The target is 8-oxo-dGTP diphosphatase from Planctomycetota.

Target sequence (residues unprefixed): MPADKKIAVAVVLQSGCVLAGIRSDTAAECPGAYEFPGGKVEPHENPNQAAARECLEETGIEIDVGPIIDRSFFENETGFTEILFFSGSVRQHSFALPPFFWLPIDALRRELFPAANRRVLNVLLAFQGGSLPPRFQG

Starting antibody Fv (heavy chain H:, light chain L:, each numbered sequentially): VH: EVQLVESGGGLVQPGGSLRLSCAASGFNINKRAMHWVRQAPGKGLEWVSAISPNGGKTYYADSVKGRFTISRDNSKNTLYLQMNSLRAEDTAVYYCARLTRNDEETYEDDDVWGQGTLVTVSS VL: DIQMTQSPSSLSASVGDRVTITCQASQDDGLSFNWYQQKPGKAPKLLIYDNDVLQTGVPSRFSGSGSGTDFTFTISSLQPEDIATYYCQQMDLYLQTFGQGTKVEIK

The predicted pose of the binder on its target:
């Protein structure tokens, strides 16, 4: 089913950490909240390409994009926006560009992220110290 | 108080037509996708149709495509279901609904259903 | 299209029993599940959304769990007012899919 708008998000795991950032205090949506790298899917690209592009642009980190791990939706006057979460694996170890950083999974707090991330965070938190589902391991 | 009230149900012969209405109060129907869901006597819930918040897109279950048309009149805050070429298997209670969403701006979810209106298709 | 298999189709339990209902999707498309209660002659009532979030005003004896293709709804201690039919439901944008329903009775 085509959504009215699509957003692609990269969930990038490395050494017990996930790539996350903190939104600007002036952001239009959820200012000051934690977020994964991502953004709007442009008309000329597939969502997996958008996830890689946004991750590189925002964080400086190149990733190989894995499978879809979650789909979330929100609705407004213009219709549904679909948020597609992809797993990602880093090509080489590197530092993330501010405001992004490597957040330890054991320090994750669901209430600091927007609602659309809820199921992804539940999976990350539930499998701390164990094996993540294959689709999260890129 | 947020409320949905269906009307227009009744007895109709196979091949006939009927138009259902769903009057909304307490919210604007142009702000949310709206749905029709039906339930045949003694059976489970079956999704029928949806219309996007701006009304630009409409969706139908395969069982009703080409026969049913969902629409709305924003000036009356009312949702409609035009049912044509009715069959015995269309006999059901028809509900209109504003279904649960996952909204980044709010965690609270606000599911609203009408009371239902009975459509009986019988010769 | 996603097929949803809800089981059991009916069950009978005593007051105080733990009741478990399952719903299985034919494939994992990353979609979440909701759970509805319907009493005779009434419209369905949402109990749980987003796999495991309890709707406001719903008693804490109700819960949901699961991920992927396998989802579970639990009543921790069945009460007489819980006699109803329960449905799982999955939303794919505007498309809705309901399970077949599980009728819960007190024996």
């Amino acid at each position: 089913m085509p959504a009215d708008k699509k957003i692609a998000v990269a969930v990038v795991l490395q050494s017990g950490c996930v790539l996350a950032g903190i939104r600007s205090d002036t952001a239009a949506e959820c200012p000051g909240a934690y977020e994964f790298p991502g953004g709007k899917v442009e008309p000329h690209e597939n969502p997996n390409q958008a996830a890689a592009r946004e991750c590189l642009e925002e964080t400086g980190i190149e990733i190989d994009v894995g499978p879809i791990i979650d789909r979330s939706f929100f609705e407004n006057e213009t219709g549904f926006t679909e948020i597609l979460f992809f797993s990602g694996s880093v090509r080489q170890h590197s530092f993330a560009l501010p405001p992004f950083f490597w957040l330890p999974i054991d320090a994750l707090r669901r209430e600091l992220f927007p609602a659309a991330n809820r199921r992804v965070l539940n999976v990350l938190l539930a499998f701390q110290g164990g094996s993540l589902p294959p689709r999260f391991q890129g | 108080e947020v409320q949905l009230v269906e009307s227009g149900g009744g007895l109709v012969q196979p091949g006939g037509s009927l138009r259902l209405s769903c009057a909304a109060s307490g919210f604007n129907i142009n702000k949310r996708a709206m749905h029709w869901v039906r339930q045949a006597p003694g059976k489970g819930l079956e999704w029928v149709s949806a219309i996007s918040p701006n009304g630009g897109k409409t969706y139908y279950a395969d069982s009703v495509k080409g026969r049913f048309t969902i629409s709305r009149d924003n000036s009356k805050n009312t949702l409609y279901l035009q049912m044509n070429s009715l069959r015995a298997e269309d006999t059901a209670v028809y509900y209109c609904a504003r279904l649960t969403r996952n909204d980044e701006e709010t965690y609270e979810d606000d599911d609203v259903w009408g009371q239902g209106t009975l459509v009986t298709v019988s010769s | 299209d996603i097929q949803m298999t809800q089981s059991p189709s009916s069950l009978s339990a005593s007051v105080g029993d733990r009741v478990t209902i399952t719903c299985q999707a034919s494939q994992d498309d990353g979609l979440s599940f909701n759970w509805y209660q319907q009493k005779p002659g009434k419209a369905p009532k949402l109990l749980i959304y987003d796999n495991d979030v309890l709707q406001t005003g719903v008693p804490s004896r109700f819960s949901g769990s699961g991920s992927g293709t396998d989802f579970t709804f639990t009543i921790s201690s069945l009460q007489p007012e819980d006699i109803a039919t329960y449905y799982c439901q999955q939303m794919d944008l505007y498309l809705q899919t309901f399970g077949q329903g599980t009728k819960v009775e007190i024996k």

All structures and binding effects here are computed rather than measured, and may be mistaken.

Q: H:Ala33 hydrogen-bonds to Glu75 through its backbone, and L:Asn51 grazes Arg119. What does H:A33H/L:N51I do to the starting design?

A: It is predicted to impair binding severely, so the starting design remains the template. No reliable pose emerges, leaving no contacts to explain why.

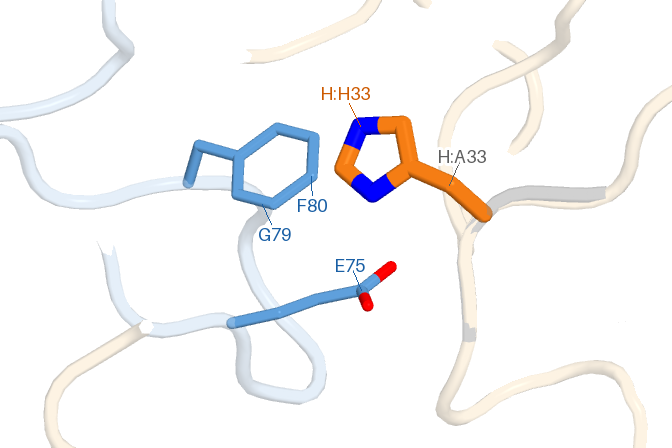
H:A33H overlaid on the earlier pose, with the old side chain gray, the new one orange, and target residues Glu75, Gly79 and Phe80 blue. These views use one predicted model apiece and draw its polar contacts as dashes; a bond that most other predictions lack is treated as absent in the text.

Q: H:Asn30 brushes Glu77, while L:Tyr94 rests against Phe80 and hydrogen-bonds to its backbone. How does H:N30R/L:Y94I fare?

A: The pair is predicted to be tolerated but is not kept. H:Arg30 gains a salt bridge to Glu77 as H:Lys31 loses its own, perhaps an even trade. L:Ile94 still meets Phe80.

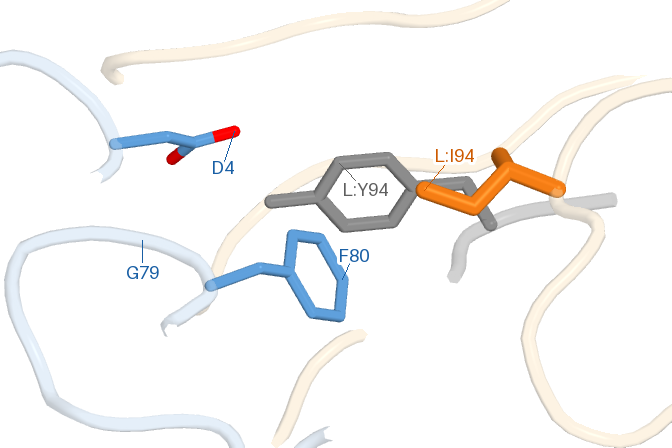
L:Y94I with target Asp4, Gly79 and Phe80.

Q: H:Asp103 skims Phe74 and Glu75, and L:Leu93 contacts the target's N-terminus, Phe73 and Phe80. What follows from H:D103G/L:L93P?

A: This mutant outperforms the template in silico and replaces it. L:Pro93 keeps only the phenylalanine contacts, and H:Gly103 lightly meets Phe74 and Ala115. Removing an acid near Glu75 may help, though neither replacement is tested alone.

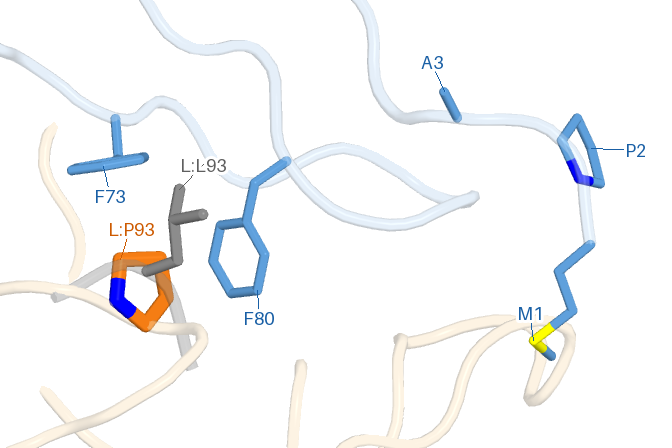
L:L93P with target Met1, Pro2, Ala3, Phe73 and Phe80.

Q: H:Pro53 lies against Glu75, Asn76 and Glu77, L:Gly30 bonds backbone to backbone with Arg71, and L:Met91 grazes Phe73. What about H:P53R/L:G30Y/L:M91W?

A: Together they are predicted to improve binding and are carried forward. H:Arg53 adds a salt bridge to Glu75 and a hydrogen bond to its backbone. L:Tyr30 keeps the backbone bond while covering Ile68, Asp70, Arg71 and Arg135, and L:Trp91 settles against Phe73. Charge pairing and fuller packing may both contribute.

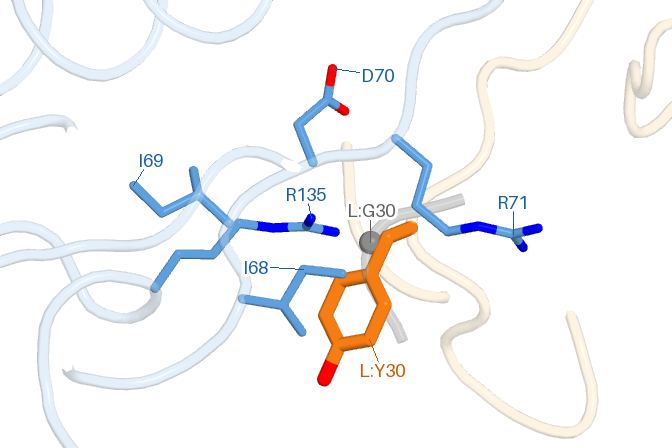
L:G30Y with target Ile68, Asp70, Arg71 and Arg135.

Q: H:Thr106 has no steady target partner, whereas L:Pro93 leans on Phe73 and Phe80. How does H:T106S/L:P93G compare?

A: Predicted binding hardly changes, and the template stays. H:Ser106 brushes Ala115, and L:Gly93 only skims the rings. New contacts elsewhere, with Met1, Pro2 and Cys30, may compensate.

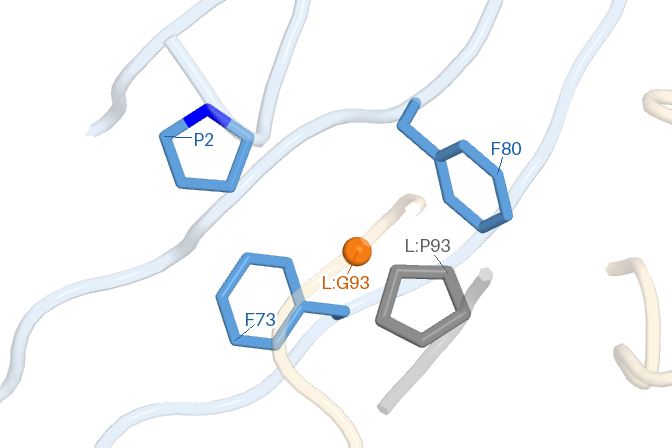
L:P93G with target Pro2, Phe73 and Phe80.

Q: H:Ser52 just reaches Thr78 and Gly79, and H:Lys57 forms a salt bridge with Asp4. What is the effect of H:S52L/H:K57R?

A: The mutant underperforms in silico and is dropped. H:Leu52 meets Phe80, and H:Arg57 retains the bridge while bonding to the Pro2 backbone. Hydrogen bonds to Ala116 and Arg119 disappear, so local gains may come at the expense of fit elsewhere.

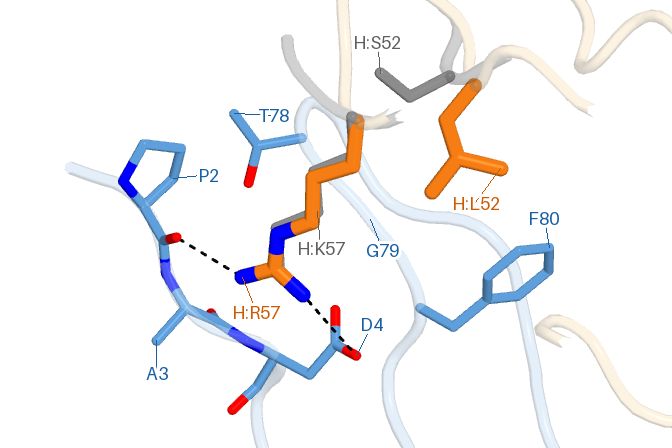
H:S52L/H:K57R with target Pro2, Asp4, Thr78, Gly79 and Phe80.

Q: H:Ser52 grazes Thr78 and Gly79, while L:Tyr30 covers Ile68, Asp70, Arg71 and Arg135. What happens with H:S52A/L:Y30D?

A: It is predicted to impair binding, leaving the template unchanged. H:Ala52 contacts Thr78, and L:Asp30 trades packing against Arg135 for a salt bridge. Placing an acid beside Asp70 may cost more than that bridge returns.

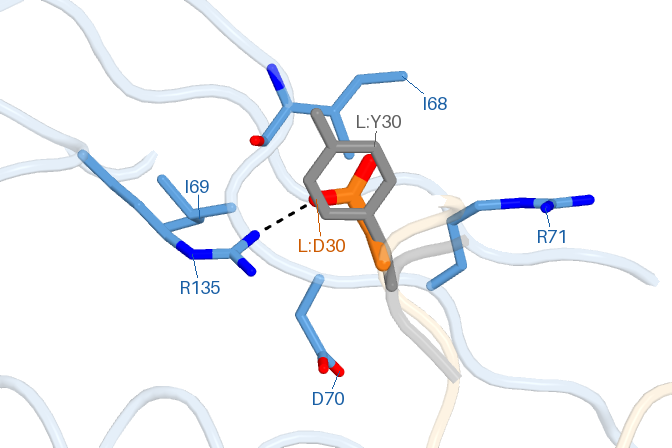
L:Y30D with target Ile68, Asp70, Arg71 and Arg135.

Q: The H:Ala33 backbone bonds to Glu75, and H:Glu105 contacts Ala115 and bonds to its backbone. How does H:A33S/H:E105R perform?

A: It matches the template in silico and is not adopted. H:Ser33 adds a hydrogen bond to Glu75, possibly offset by the loss of H:Arg53's salt bridge there. H:Arg105 stays against Ala115, suggesting that charge matters little at this position.

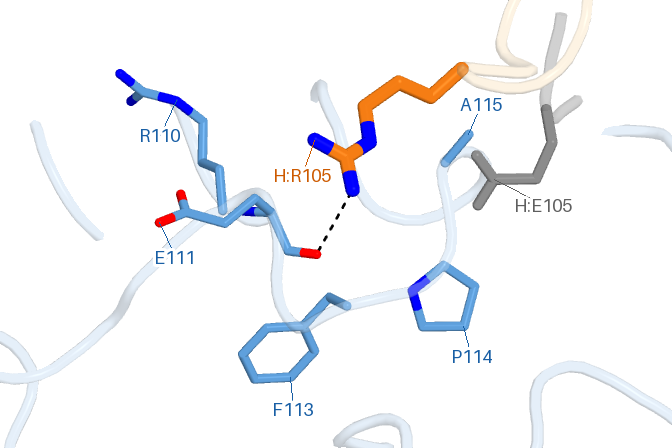
H:E105R with target Phe113, Pro114 and Ala115.

Q: H:Ala33 hydrogen-bonds to Glu75, H:Arg101 pairs with that acid's charge, and H:Gly103 bonds backbone to backbone with Ala116. What does H:A33S/H:R101V/H:G103K do?

A: The combination is predicted to be tolerated, and the template stands. H:Ser33 again adds a bond to Glu75, H:Val101 meets Phe80, and H:Lys103 loses the Ala116 bond. A new backbone bond between H:Glu104 and Ala115 may help balance the losses.

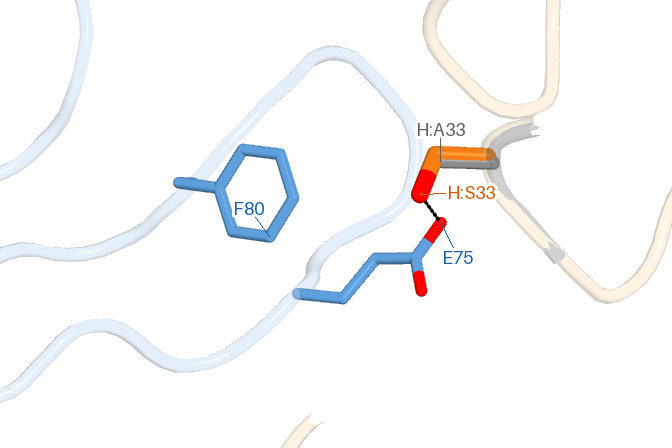
H:A33S with target Glu75 and Phe80.

Q: H:Glu104 lies against Phe74 and bonds to the Glu75 backbone, as H:Glu105 does to that of Ala115. What comes of H:E104I/H:E105Y?

A: The predicted effect is neutral, so neither is kept. Both new side chains merely brush Ala115, suggesting that the glutamates' contacts bring little net benefit.

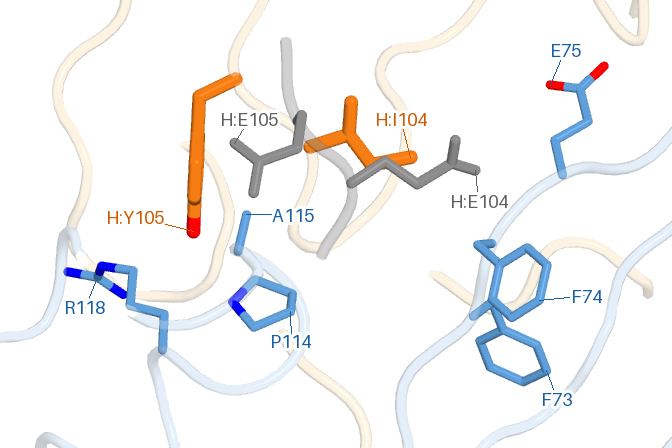
H:E104I/H:E105Y with target Phe74, Glu75, Pro114 and Ala115.

Q: H:Ser52 skims Thr78 and Gly79, and L:Asp50 forms salt bridges with Arg118 and Arg119. How does H:S52Y/L:D50Y fare?

A: It is predicted to be severely damaging and is discarded. H:Tyr52 reaches Phe80, while L:Tyr50 touches the arginines without balancing their charge. The lost bridges are a plausible cause, although bulk at H:52 may also hurt.

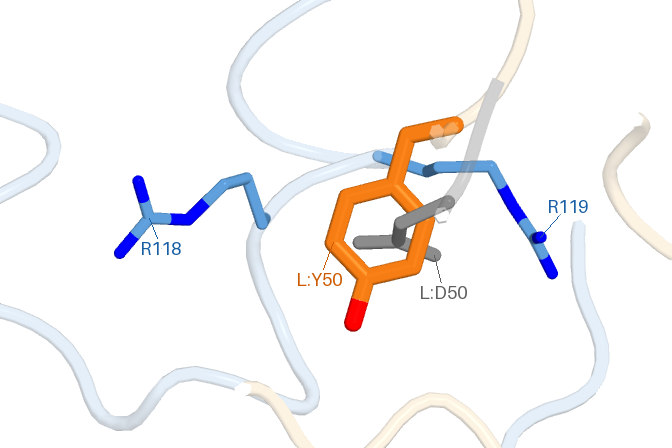
L:D50Y with target Arg118 and Arg119.

Q: H:Gly56 makes no lasting target contact, and L:Tyr30 lies across Ile68, Asp70, Arg71 and Arg135. What about H:G56K/L:Y30K?

A: Predicted to be advantageous, this mutant becomes the template. H:Lys56 finds no steady partner. L:Lys30 runs along Ile68 through Arg71, keeps the Arg71 backbone bond and adds a hydrogen bond to the Ile68 backbone. That fit, with a positive charge near Asp70, may outweigh repulsion from nearby Arg135.

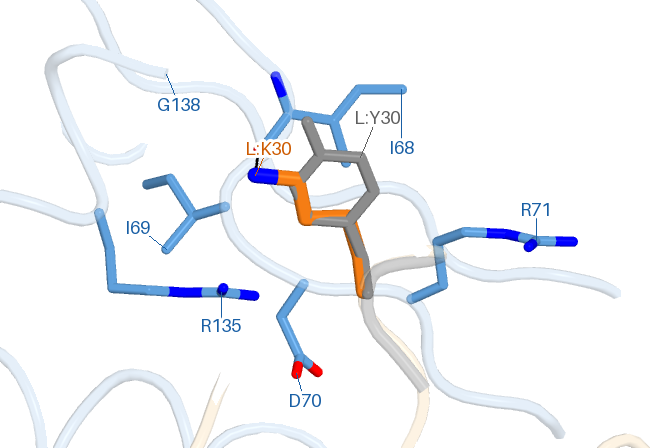
L:Y30K with target Ile68, Ile69, Asp70, Arg71 and Arg135.

Q: H:Asp109, L:Asp92 and L:Leu95 all lack steady target contacts. What does H:D109N/L:D92E/L:L95I change?

A: Little changes in silico, and the template is retained. H:Asn109 remains unengaged, while L:Glu92 and L:Ile95 reach Met1, a chain end that probably offers little grip.

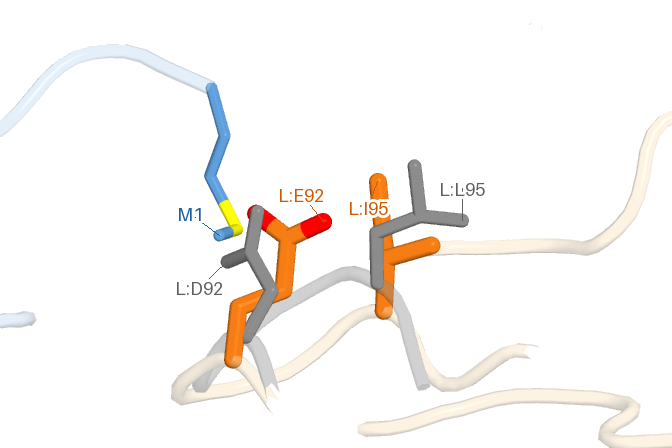
L:D92E/L:L95I with target Met1.

Q: H:Arg101 rests against Glu75, and L:Leu95 has no consistent partner. How does H:R101K/L:L95I compare?

A: These replacements are predicted to be tolerated but are not carried forward. H:Lys101 still meets Glu75 and L:Ile95 stays unengaged, consistent with their conservative chemistry.

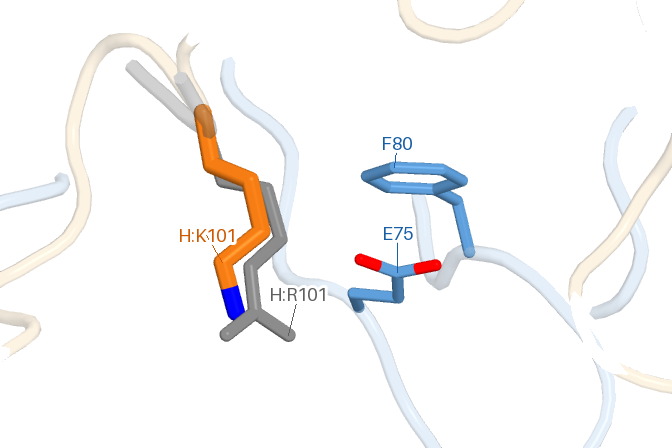
H:R101K with target Glu75 and Phe80.

Q: H:Gly103 bonds to the Ala116 backbone, and L:Lys30 stretches along Ile68 through Arg71. What results from H:G103Q/L:K30G?

A: The mutant greatly underperforms in silico and is set aside. H:Gln103 contacts Phe74 but loses the Ala116 bond, and L:Gly30 keeps only its backbone bond to Arg71. Since an earlier mutant with H:Lys103 tolerates losing the Ala116 bond, removing the L:30 side chain is the likelier cause.

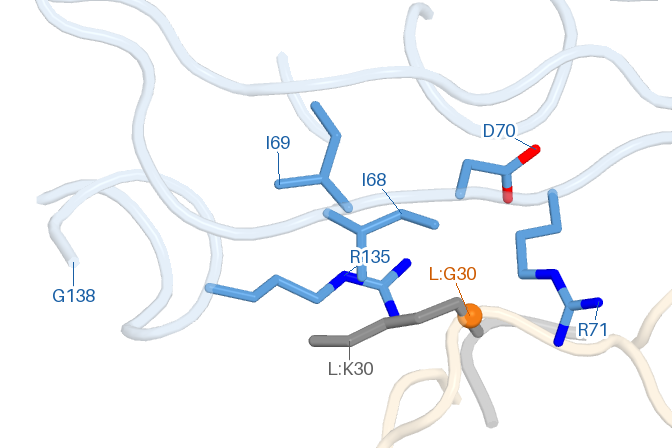
L:K30G with target Ile68, Ile69, Asp70 and Arg71.

Q: H:Tyr59 grazes Asp4, L:Val53 contacts Arg118, and L:Tyr94 sits against Phe80. What happens with H:Y59I/L:V53I/L:Y94T?

A: It is predicted to impair binding sharply and is not kept. L:Ile53 still meets Arg118, but the pose shifts, H:Ile59 and L:Thr94 land on Met1, and salt bridges to Glu75 break. Threonine may be too small and polar to hold Phe80 as tyrosine or isoleucine can, though its effect is not isolated.

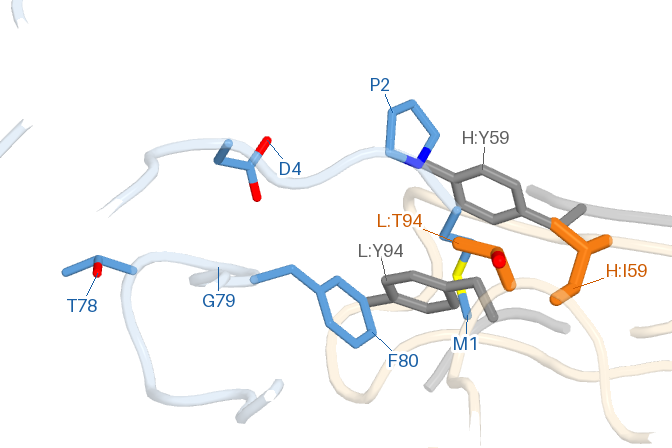
H:Y59I/L:Y94T with target Met1, Asp4 and Phe80.

The best design carries H:P53R/H:G56K/H:D103G/L:G30K/L:M91W/L:L93P and far outperforms the start in silico, with a confidently predicted interface.

Final sequence: VH: EVQLVESGGGLVQPGGSLRLSCAASGFNINKRAMHWVRQAPGKGLEWVSAISRNGKKTYYADSVKGRFTISRDNSKNTLYLQMNSLRAEDTAVYYCARLTRNGEETYEDDDVWGQGTLVTVSS VL: DIQMTQSPSSLSASVGDRVTITCQASQDDKLSFNWYQQKPGKAPKLLIYDNDVLQTGVPSRFSGSGSGTDFTFTISSLQPEDIATYYCQQWDPYLQTFGQGTKVEIK

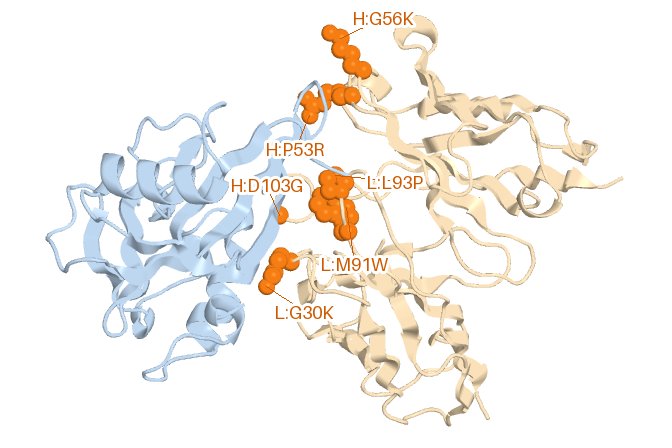
The final complex, with the target pale blue, the binder pale orange, and side chains that differ from the start as orange spheres.

The predictions favor a binder that matches the target's local charges: basic H:Arg32 and H:Arg53 at Glu75, with the latter also reaching Glu77, and acidic L:Asp50 and L:Asp52 at the Arg118 and Arg119 patch. They favor hydrophobic cover for Phe73 and Phe80 from L:Leu31, L:Trp91, L:Pro93 and tyrosine or isoleucine at L:94. At L:30, they prefer a long side chain such as lysine lying along Ile68 through Arg71. Positions H:101, H:104 and H:105 appear permissive.

Because the replacements come in groups, individual warnings are inferences. The predictions argue against glycine or aspartate at L:30, losing the acid at L:50, threonine at L:94, histidine in place of a small residue at H:33, and replacing H:Ser52.